Scientist: The target is a BrnT family toxin: MKILAKPIAFEWDKGNINKNLTKHNVTDKEAEEVFGNKPLKIFEDIKHSEEEQRFVAYGKTDSKRSLVIVFTLRKEKIRVISARNQSKKERREYEKQIKTNTKV

The starting nanobody, numbered sequentially like the target, is: QVQLVESGGGMVQPGGSLRLSCAASGFTSGNHFMSWVRRAPGKGPEWVSTIFDNDILKSYADSVKGRFTISRDNAKNTLYLQMNSLKPEDTALYYCATSRVRSRGDTSHWGQGTQVTVSS

Here is the predicted structure of the unmutated complex.
Amino acid sequence: MKILAKPIAFEWDKGNINKNLTKHNVTDKEAEEVFGNKPLKIFEDIKHSEEEQRFVAYGKTDSKRSLVIVFTLRKEKIRVISARNQSKKERREYEKQIKTNTKV
Amino acid sequence: QVQLVESGGGMVQPGGSLRLSCAASGFTSGNHFMSWVRRAPGKGPEWVSTIFDNDILKSYADSVKGRFTISRDNAKNTLYLQMNSLKPEDTALYYCATSRVRSRGDTSHWGQGTQVTVSS
């Protein structure tokens, strides 16, 4: 029996395609790479979760570029809202949390 | 080789609860998601719920939202589905499935299923 259920897919349409390339020099592919690589840290974005649940992902691209991604989850799909480089402060906190997880 | 073994099915009355388990082994490196998919008699597969590598990123089909809860225990490599307020329409063979995030090909893996029957 073949079931055609896909892995978690990404939602790209006119509303979000290539916008992070223009704004932050982050390609749509680079944003997707973050979700496929380890380490990946995901948090709920309480400040912006009024009508649709938002999440924040911290991780690395295939080329080791450290990104922060704001996204929503729509059924089976991830919709990227914002993708940019981590700030120096964010990178320090991300690396601290990685070391904590590897010790446990 | 990925192996998935479902358990926890059975017969319950409408309004009852069941907890399904899926024991997983043989994962390769990379992030994975795990899903529950069900097949009712005479029907095609219906996606039920998906969870990523943590308990934060979850999603549910509209037909089960509010009644079913997906969770996983990464230390035990076990996926769970807590099913509450069961209805006769939930009668189906429930499959556990997994795939890597950003796989080049379709690398979905499936268990054999566990039967859930909701009837008076």
């Amino acid at each position: 029996m073949k079931i055609l259920a896909k892995p978690i897919a990404f939602e790209w349409d006119k509303g979000n395609i290539n916008k992070n390339l223009t704004k932050h020099n982050v390609t749509d592919k680079e944003a997707e790479e973050v979700f496929g690589n380890k380490p990946l840290k995901i948090f709920e974005d309480i400040k912006h979760s009024e009508e649709e649940q938002r999440f924040v992902a911290y991780g690395k691209t295939d080329s080791k570029r450290s990104l922060v991604i704001v996204f929503t989850l729509r059924k089976e799909k991830i919709r990227v809202i914002s993708a940019r480089n981590q700030s120096k402060k964010e990178r320090r906190e991300y690396e601290k949390q990685i070391k904590t997880n590897t010790k446990v | 080789q990925v192996q998935l073994v479902e358990s926890g099915g059975g017969m319950v009355q409408p309004g009852g609860s069941l907890r399904l388990s899926c024991a997983a082994s043989g994962f390769t490196s990379g992030n994975h998601f795990m899903s529950w998919v069900r097949r009712a008699p005479g029907k095609g597969p219906e996606w039920v719920s998906t969870i990523f590598d943590n308990d934060i990123l979850k999603s549910y089909a509209d037909s089960v939202k509010g009644r079913f809860t997906i969770s996983r225990d990464n230390a035990k490599n076990t996926l769970y589905l807590q099913m509450n307020s069961l209805k006769p329409e939930d009668t189906a063979l429930y499959y556990c499935a997994t795939s890597r995030v950003r796989s080049r090909g379709d690398t979905s893996h499936w268990g054999q299923g566990t039967q859930v029957t909701v009837s008076s």

All structures and binding effects here come from computation rather than experiment.

What does Arg102Ile do in the binder's CDR3?

Colleague: It is predicted to destabilize the complex. Arginine lies against target Glu33 and forms a salt bridge with Asp62. Isoleucine cannot pair with these acids, which may explain the loss, though the variant cannot be placed reliably.

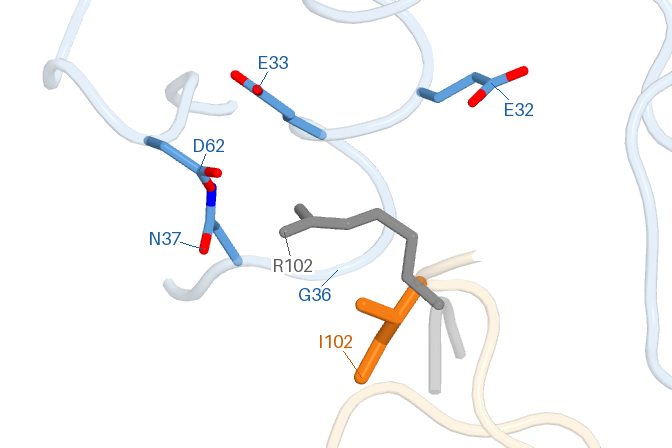
Arg102Ile near target Glu33 and Asp62, with the old side chain gray, the new one orange and target residues blue. Dashes in these pictures mark polar contacts in a single prediction; the text goes by what most predictions agree on, which may be fewer bonds.

Scientist: And Ser99Ile, in the same loop?

Colleague: Predicted affinity is about unchanged. Serine only grazes target Pro7, while isoleucine rests against Pro7 and Ile8. Binder Val101 gains target Phe10, but binder Phe33 loses Pro7, so the changes may cancel.

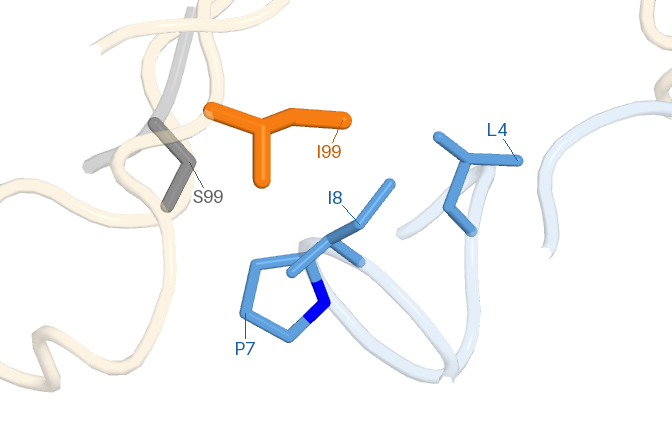
Ser99Ile beside target Pro7 and Ile8.

Scientist: What about Thr107Ile, further along CDR3?

Colleague: It is expected to make little difference. Threonine has no steady contact, and isoleucine merely brushes target Leu4, probably burying little hydrophobic surface.

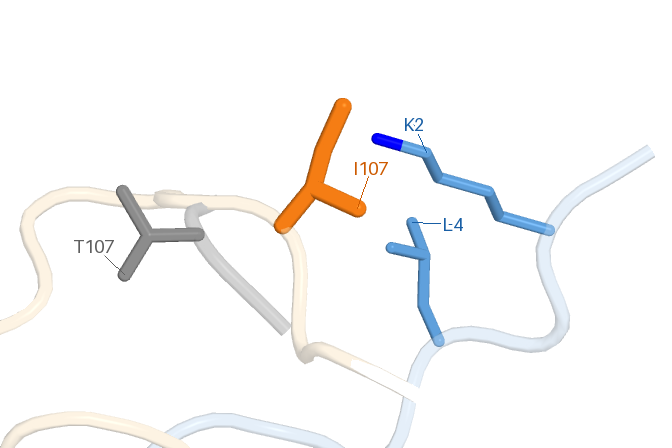
Thr107Ile with target Lys2 and Leu4.

Scientist: How does Ile56Leu fare in CDR2?

Colleague: Predicted binding stays level. Both isomers cover the target's hydrophobic Ile42 and Phe55. Leucine also reaches Phe43 and Glu44, without evident benefit.

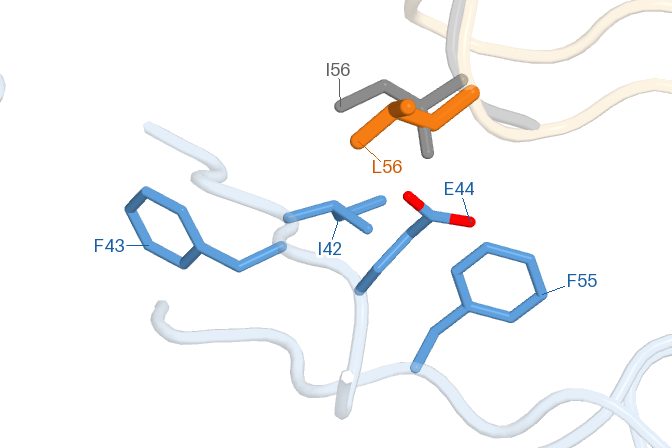
Ile56Leu with target Ile42, Phe43, Glu44 and Phe55.

Scientist: And Val101Ile in CDR3?

Colleague: The prediction is neutral. Either side chain sits against target Phe35 and Gly36, and binder Leu57 picks up target Ile42. The extra carbon seems merely tolerated.

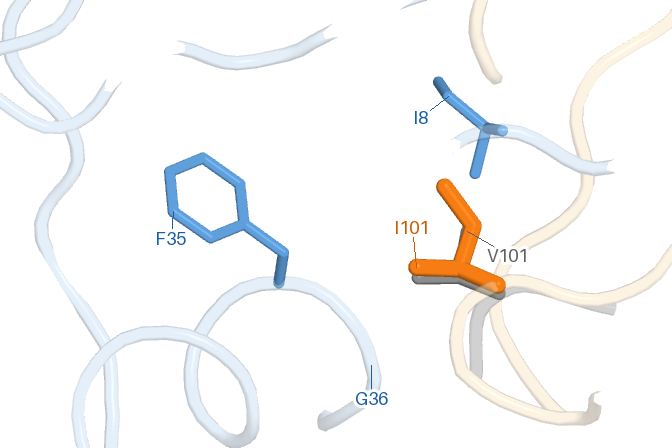
Val101Ile beside target Phe35 and Gly36.

Scientist: What happens next door with Arg102Lys?

Colleague: The complex is predicted to be about as stable. Lysine trades target Glu33 for contact with Gly36 and a hydrogen bond to Asn37, keeping the Asp62 salt bridge. Set beside the isoleucine variant, this suggests that positive charge is what matters.

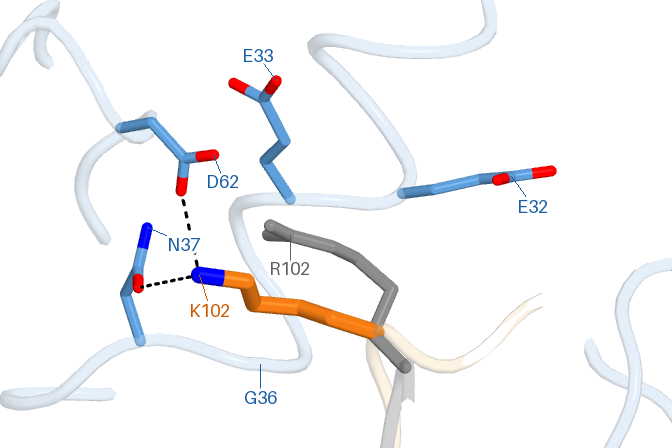
Arg102Lys with target Gly36, Asn37 and Asp62.

Scientist: What about Ser108Thr, late in CDR3?

Colleague: It is expected neither to help nor to hurt. A faint contact with target Ala5 gives way to equally faint ones with Lys6 and Pro7.

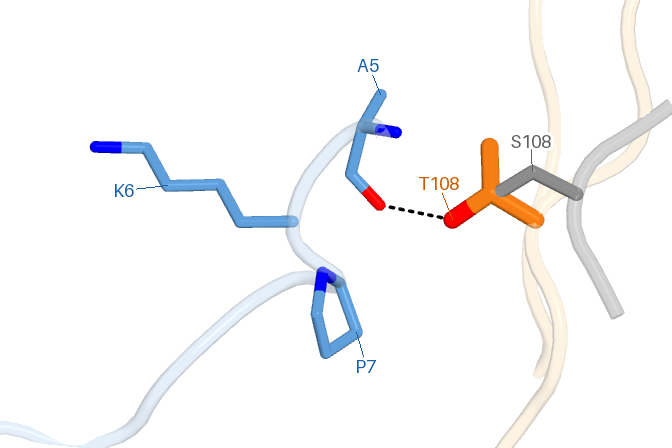
Ser108Thr near target Ala5, Lys6 and Pro7.

Scientist: And Gly30Gln in CDR1?

Colleague: Predicted affinity decreases. Glycine skims target Gly36 and Lys38, while glutamine's placement is uncertain. A side chain might crowd this spot or disfavor a backbone shape that glycine allows.

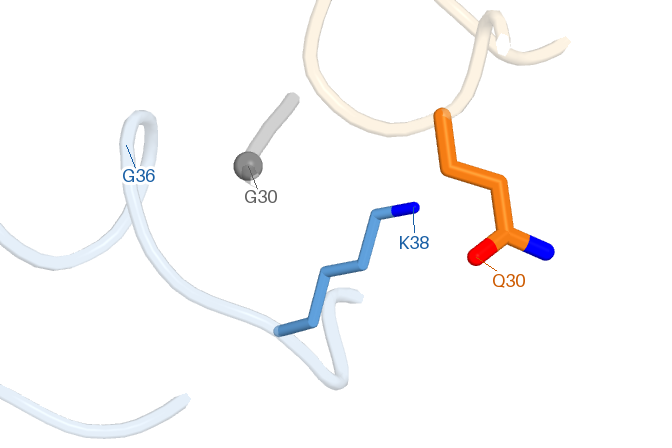
Gly30Gln laid onto the earlier design's pose, near target Gly36 and Lys38.

Scientist: What does Asn54Asp do in CDR2?

Colleague: It leaves predicted binding much the same. Both residues hardly reach target Ile42, and the new charge finds no partner.

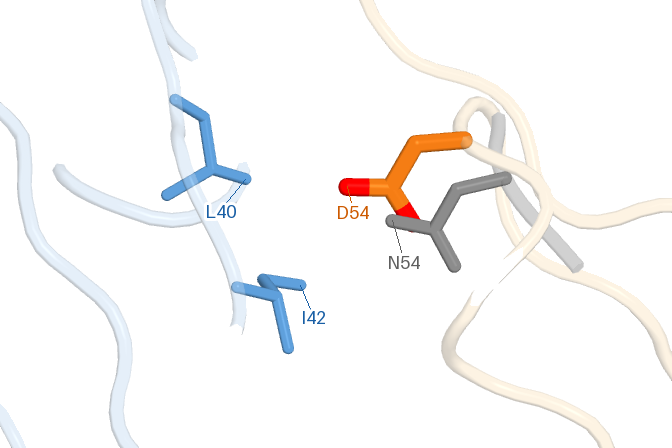
Asn54Asp near target Leu40 and Ile42.

Scientist: And Ser59Asp, also in CDR2?

Colleague: That substitution is expected to hurt. Serine fits against target Leu73 and Lys75 and hydrogen-bonds to the Lys75 backbone. The variant has no dependable structure, but a larger, charged group lacking serine's hydroxyl may suit this niche poorly, despite the nearby lysine.

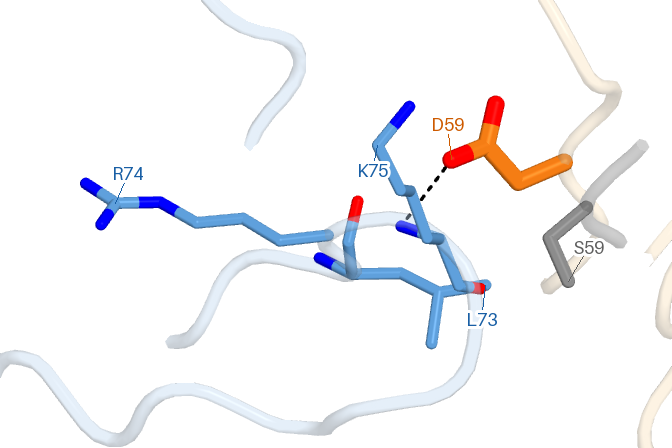
Ser59Asp with target Leu73, Arg74 and Lys75.

Scientist: How about its neighbor, Lys58Leu?

Colleague: This variant is predicted to bind more weakly. Lysine makes only glancing contact with target Leu73, and leucine's position is unresolved, so the contacts don't explain the loss.

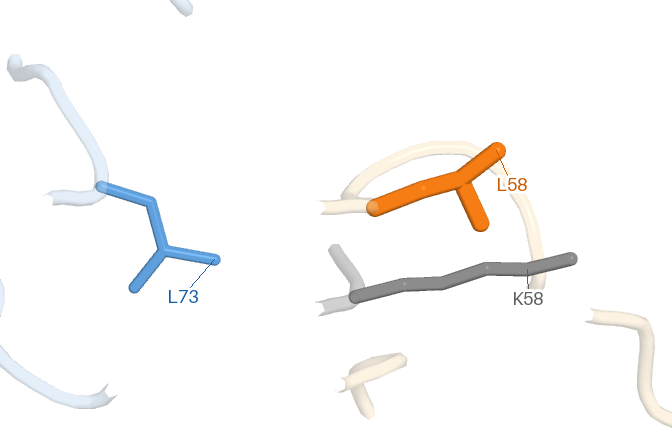
Lys58Leu near target Leu73.

Scientist: Back in CDR3, what about Val101Thr?

Colleague: It gives a predicted loss. Valine meets target Phe35 and Gly36, whereas the threonine complex cannot be modelled with confidence. Since isoleucine is tolerated and threonine is about valine's size, polarity is the likely problem.

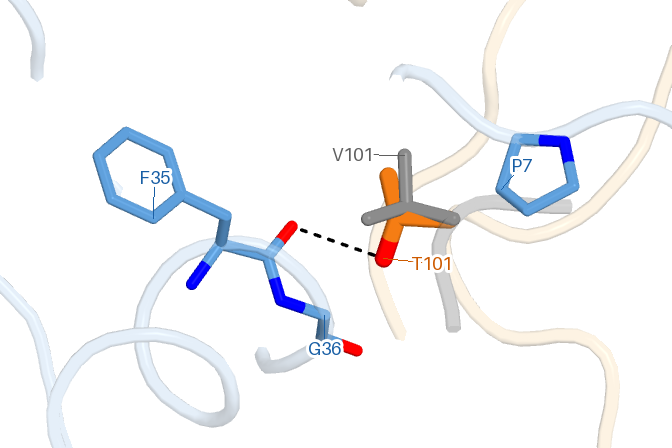
Val101Thr beside target Phe35 and Gly36.

Scientist: And Asn54Val in CDR2?

Colleague: Predicted affinity holds steady. Valine makes fuller contact with target Ile42 than asparagine does, yet this position seems indifferent to the polar, acidic and hydrophobic options tried. The starting design remains the baseline.

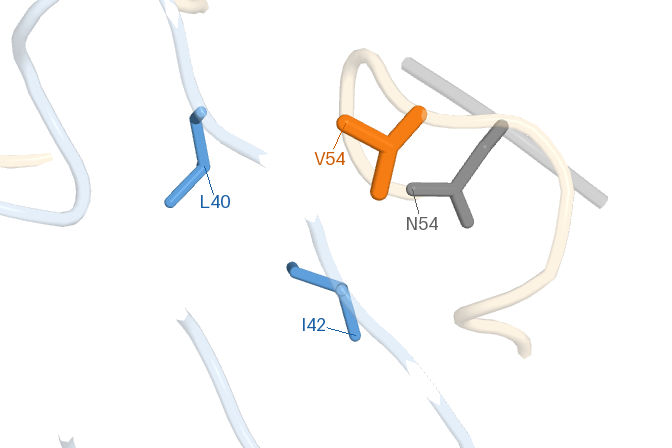
Asn54Val near target Leu40 and Ile42.

Scientist: What does Ser99Lys do in CDR3?

Colleague: It is predicted to stabilize the complex greatly, and becomes the baseline. Where serine grazes target Pro7, lysine lies along Ile8 and forms a salt bridge with Glu76. The binder also shifts: its Phe33 leaves target Pro7 and gains Ala9, Leu73 and Ile78, while its Asn31 loses contact with target Lys38 and a hydrogen bond to the Asn37 backbone.

Isoleucine at this position also reaches Ile8 without a predicted gain, so lysine's charged tip and the new seating probably make the difference.

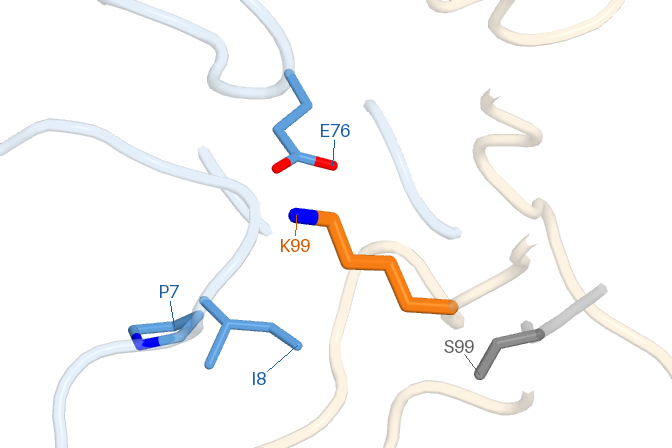
Ser99Lys with target Pro7, Ile8 and Glu76.

Scientist: On that baseline, what about the adjacent Arg100Asn?

Colleague: Predicted affinity increases, and this substitution joins Ser99Lys in the baseline. Neither residue steadily contacts the target. Further along the loop, however, binder Arg104 gains target Ala5 and Lys6, and binder Gly105 forms a backbone-to-backbone hydrogen bond with Lys6, while binder Arg102 loses target Glu33. The effect looks indirect, perhaps through a change in CDR3's shape.

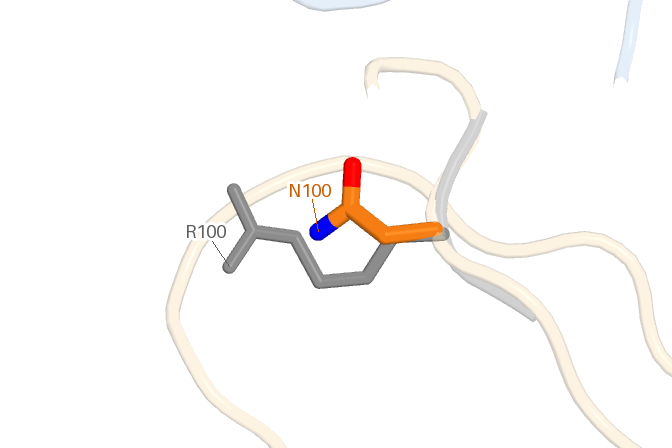
Arg100Asn, with no target residue close enough to be drawn.

Scientist: How does Leu57Phe fare in CDR2?

Colleague: The variant is predicted to bind far more weakly, so leucine stays. It nestles among target Phe55, Phe71 and Leu73. Phenylalanine is also hydrophobic, but its larger, rigid ring may not fit, though there is no trustworthy structure to confirm that.

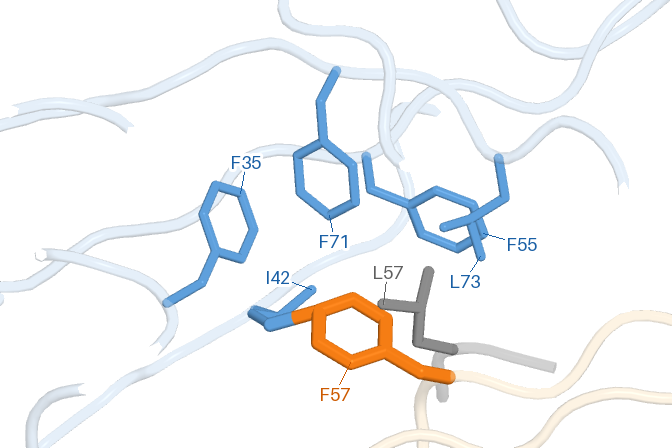
Leu57Phe with target Phe55, Phe71 and Leu73.

Scientist: And Phe33Trp in CDR1?

Colleague: It brings a large predicted loss, and the baseline stands. Tryptophan keeps target Leu73 and Ile78 but swaps Ala9 for Ile8. Binder Ser35 loses its hydrogen bond to target Glu76, and binder Lys99 loses both its hydrogen bond to the Ile8 backbone and its Ala9 contact. The bigger ring seems to dislodge its neighbors.

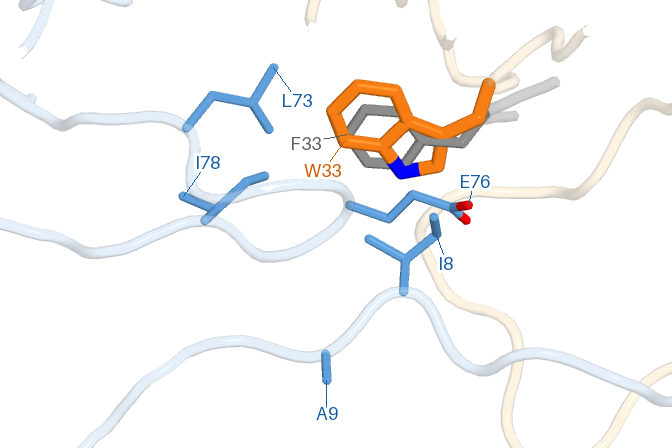
Phe33Trp with target Ile8, Ala9, Leu73, Glu76 and Ile78.

Scientist: Which design comes out best overall?

Colleague: The one carrying Ser99Lys and Arg100Asn. It is predicted to bind far more tightly than the start, with moderate confidence in the modelled interface.

Its sequence is: QVQLVESGGGMVQPGGSLRLSCAASGFTSGNHFMSWVRRAPGKGPEWVSTIFDNDILKSYADSVKGRFTISRDNAKNTLYLQMNSLKPEDTALYYCATKNVRSRGDTSHWGQGTQVTVSS

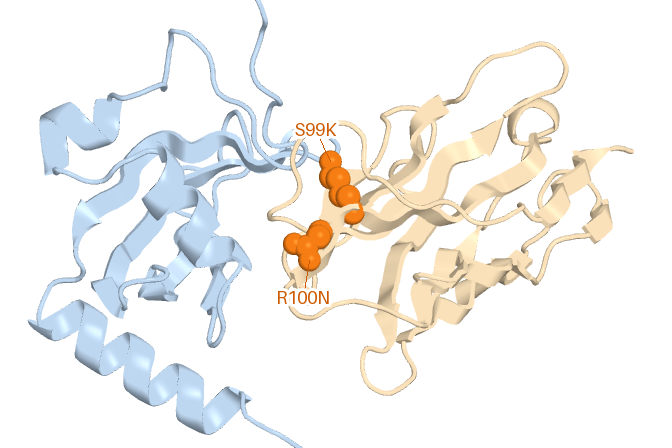
The whole final complex, with the target pale blue, the binder pale orange and the Ser99Lys and Arg100Asn side chains as orange spheres.

Scientist: So what does this target want from a binder?

Colleague: The predictions favor two well-placed positive side chains in CDR3. One is Lys99, which in the final model lies against target Ile8, Ala9 and Glu76 and is held by hydrogen bonds, although the earlier salt bridge is no longer seen. The other is arginine or lysine at binder position 102, facing target Asp62. Charge is not favored everywhere: asparagine is preferred to arginine at 100, apparently helping binder residues 103 to 105 settle along the target from Ala5 to Ile8.

They also favor hydrophobic side chains of matching size. Binder Phe33 meets target Ala9, Leu73 and Ile78, and binder Leu57 meets target Phe55, Phe71 and Leu73. There is more freedom at binder position 56, which takes isoleucine or leucine, and at 101, which takes valine or isoleucine.

In the binder, the predictions argue against larger aromatics at 33 and 57, a polar residue at 101, an acid at 59 and loss of the charge at 102. They also favor keeping Gly30 and Lys58, for less certain reasons. The substitutions tried at 54, 107 and 108 offer little expected benefit.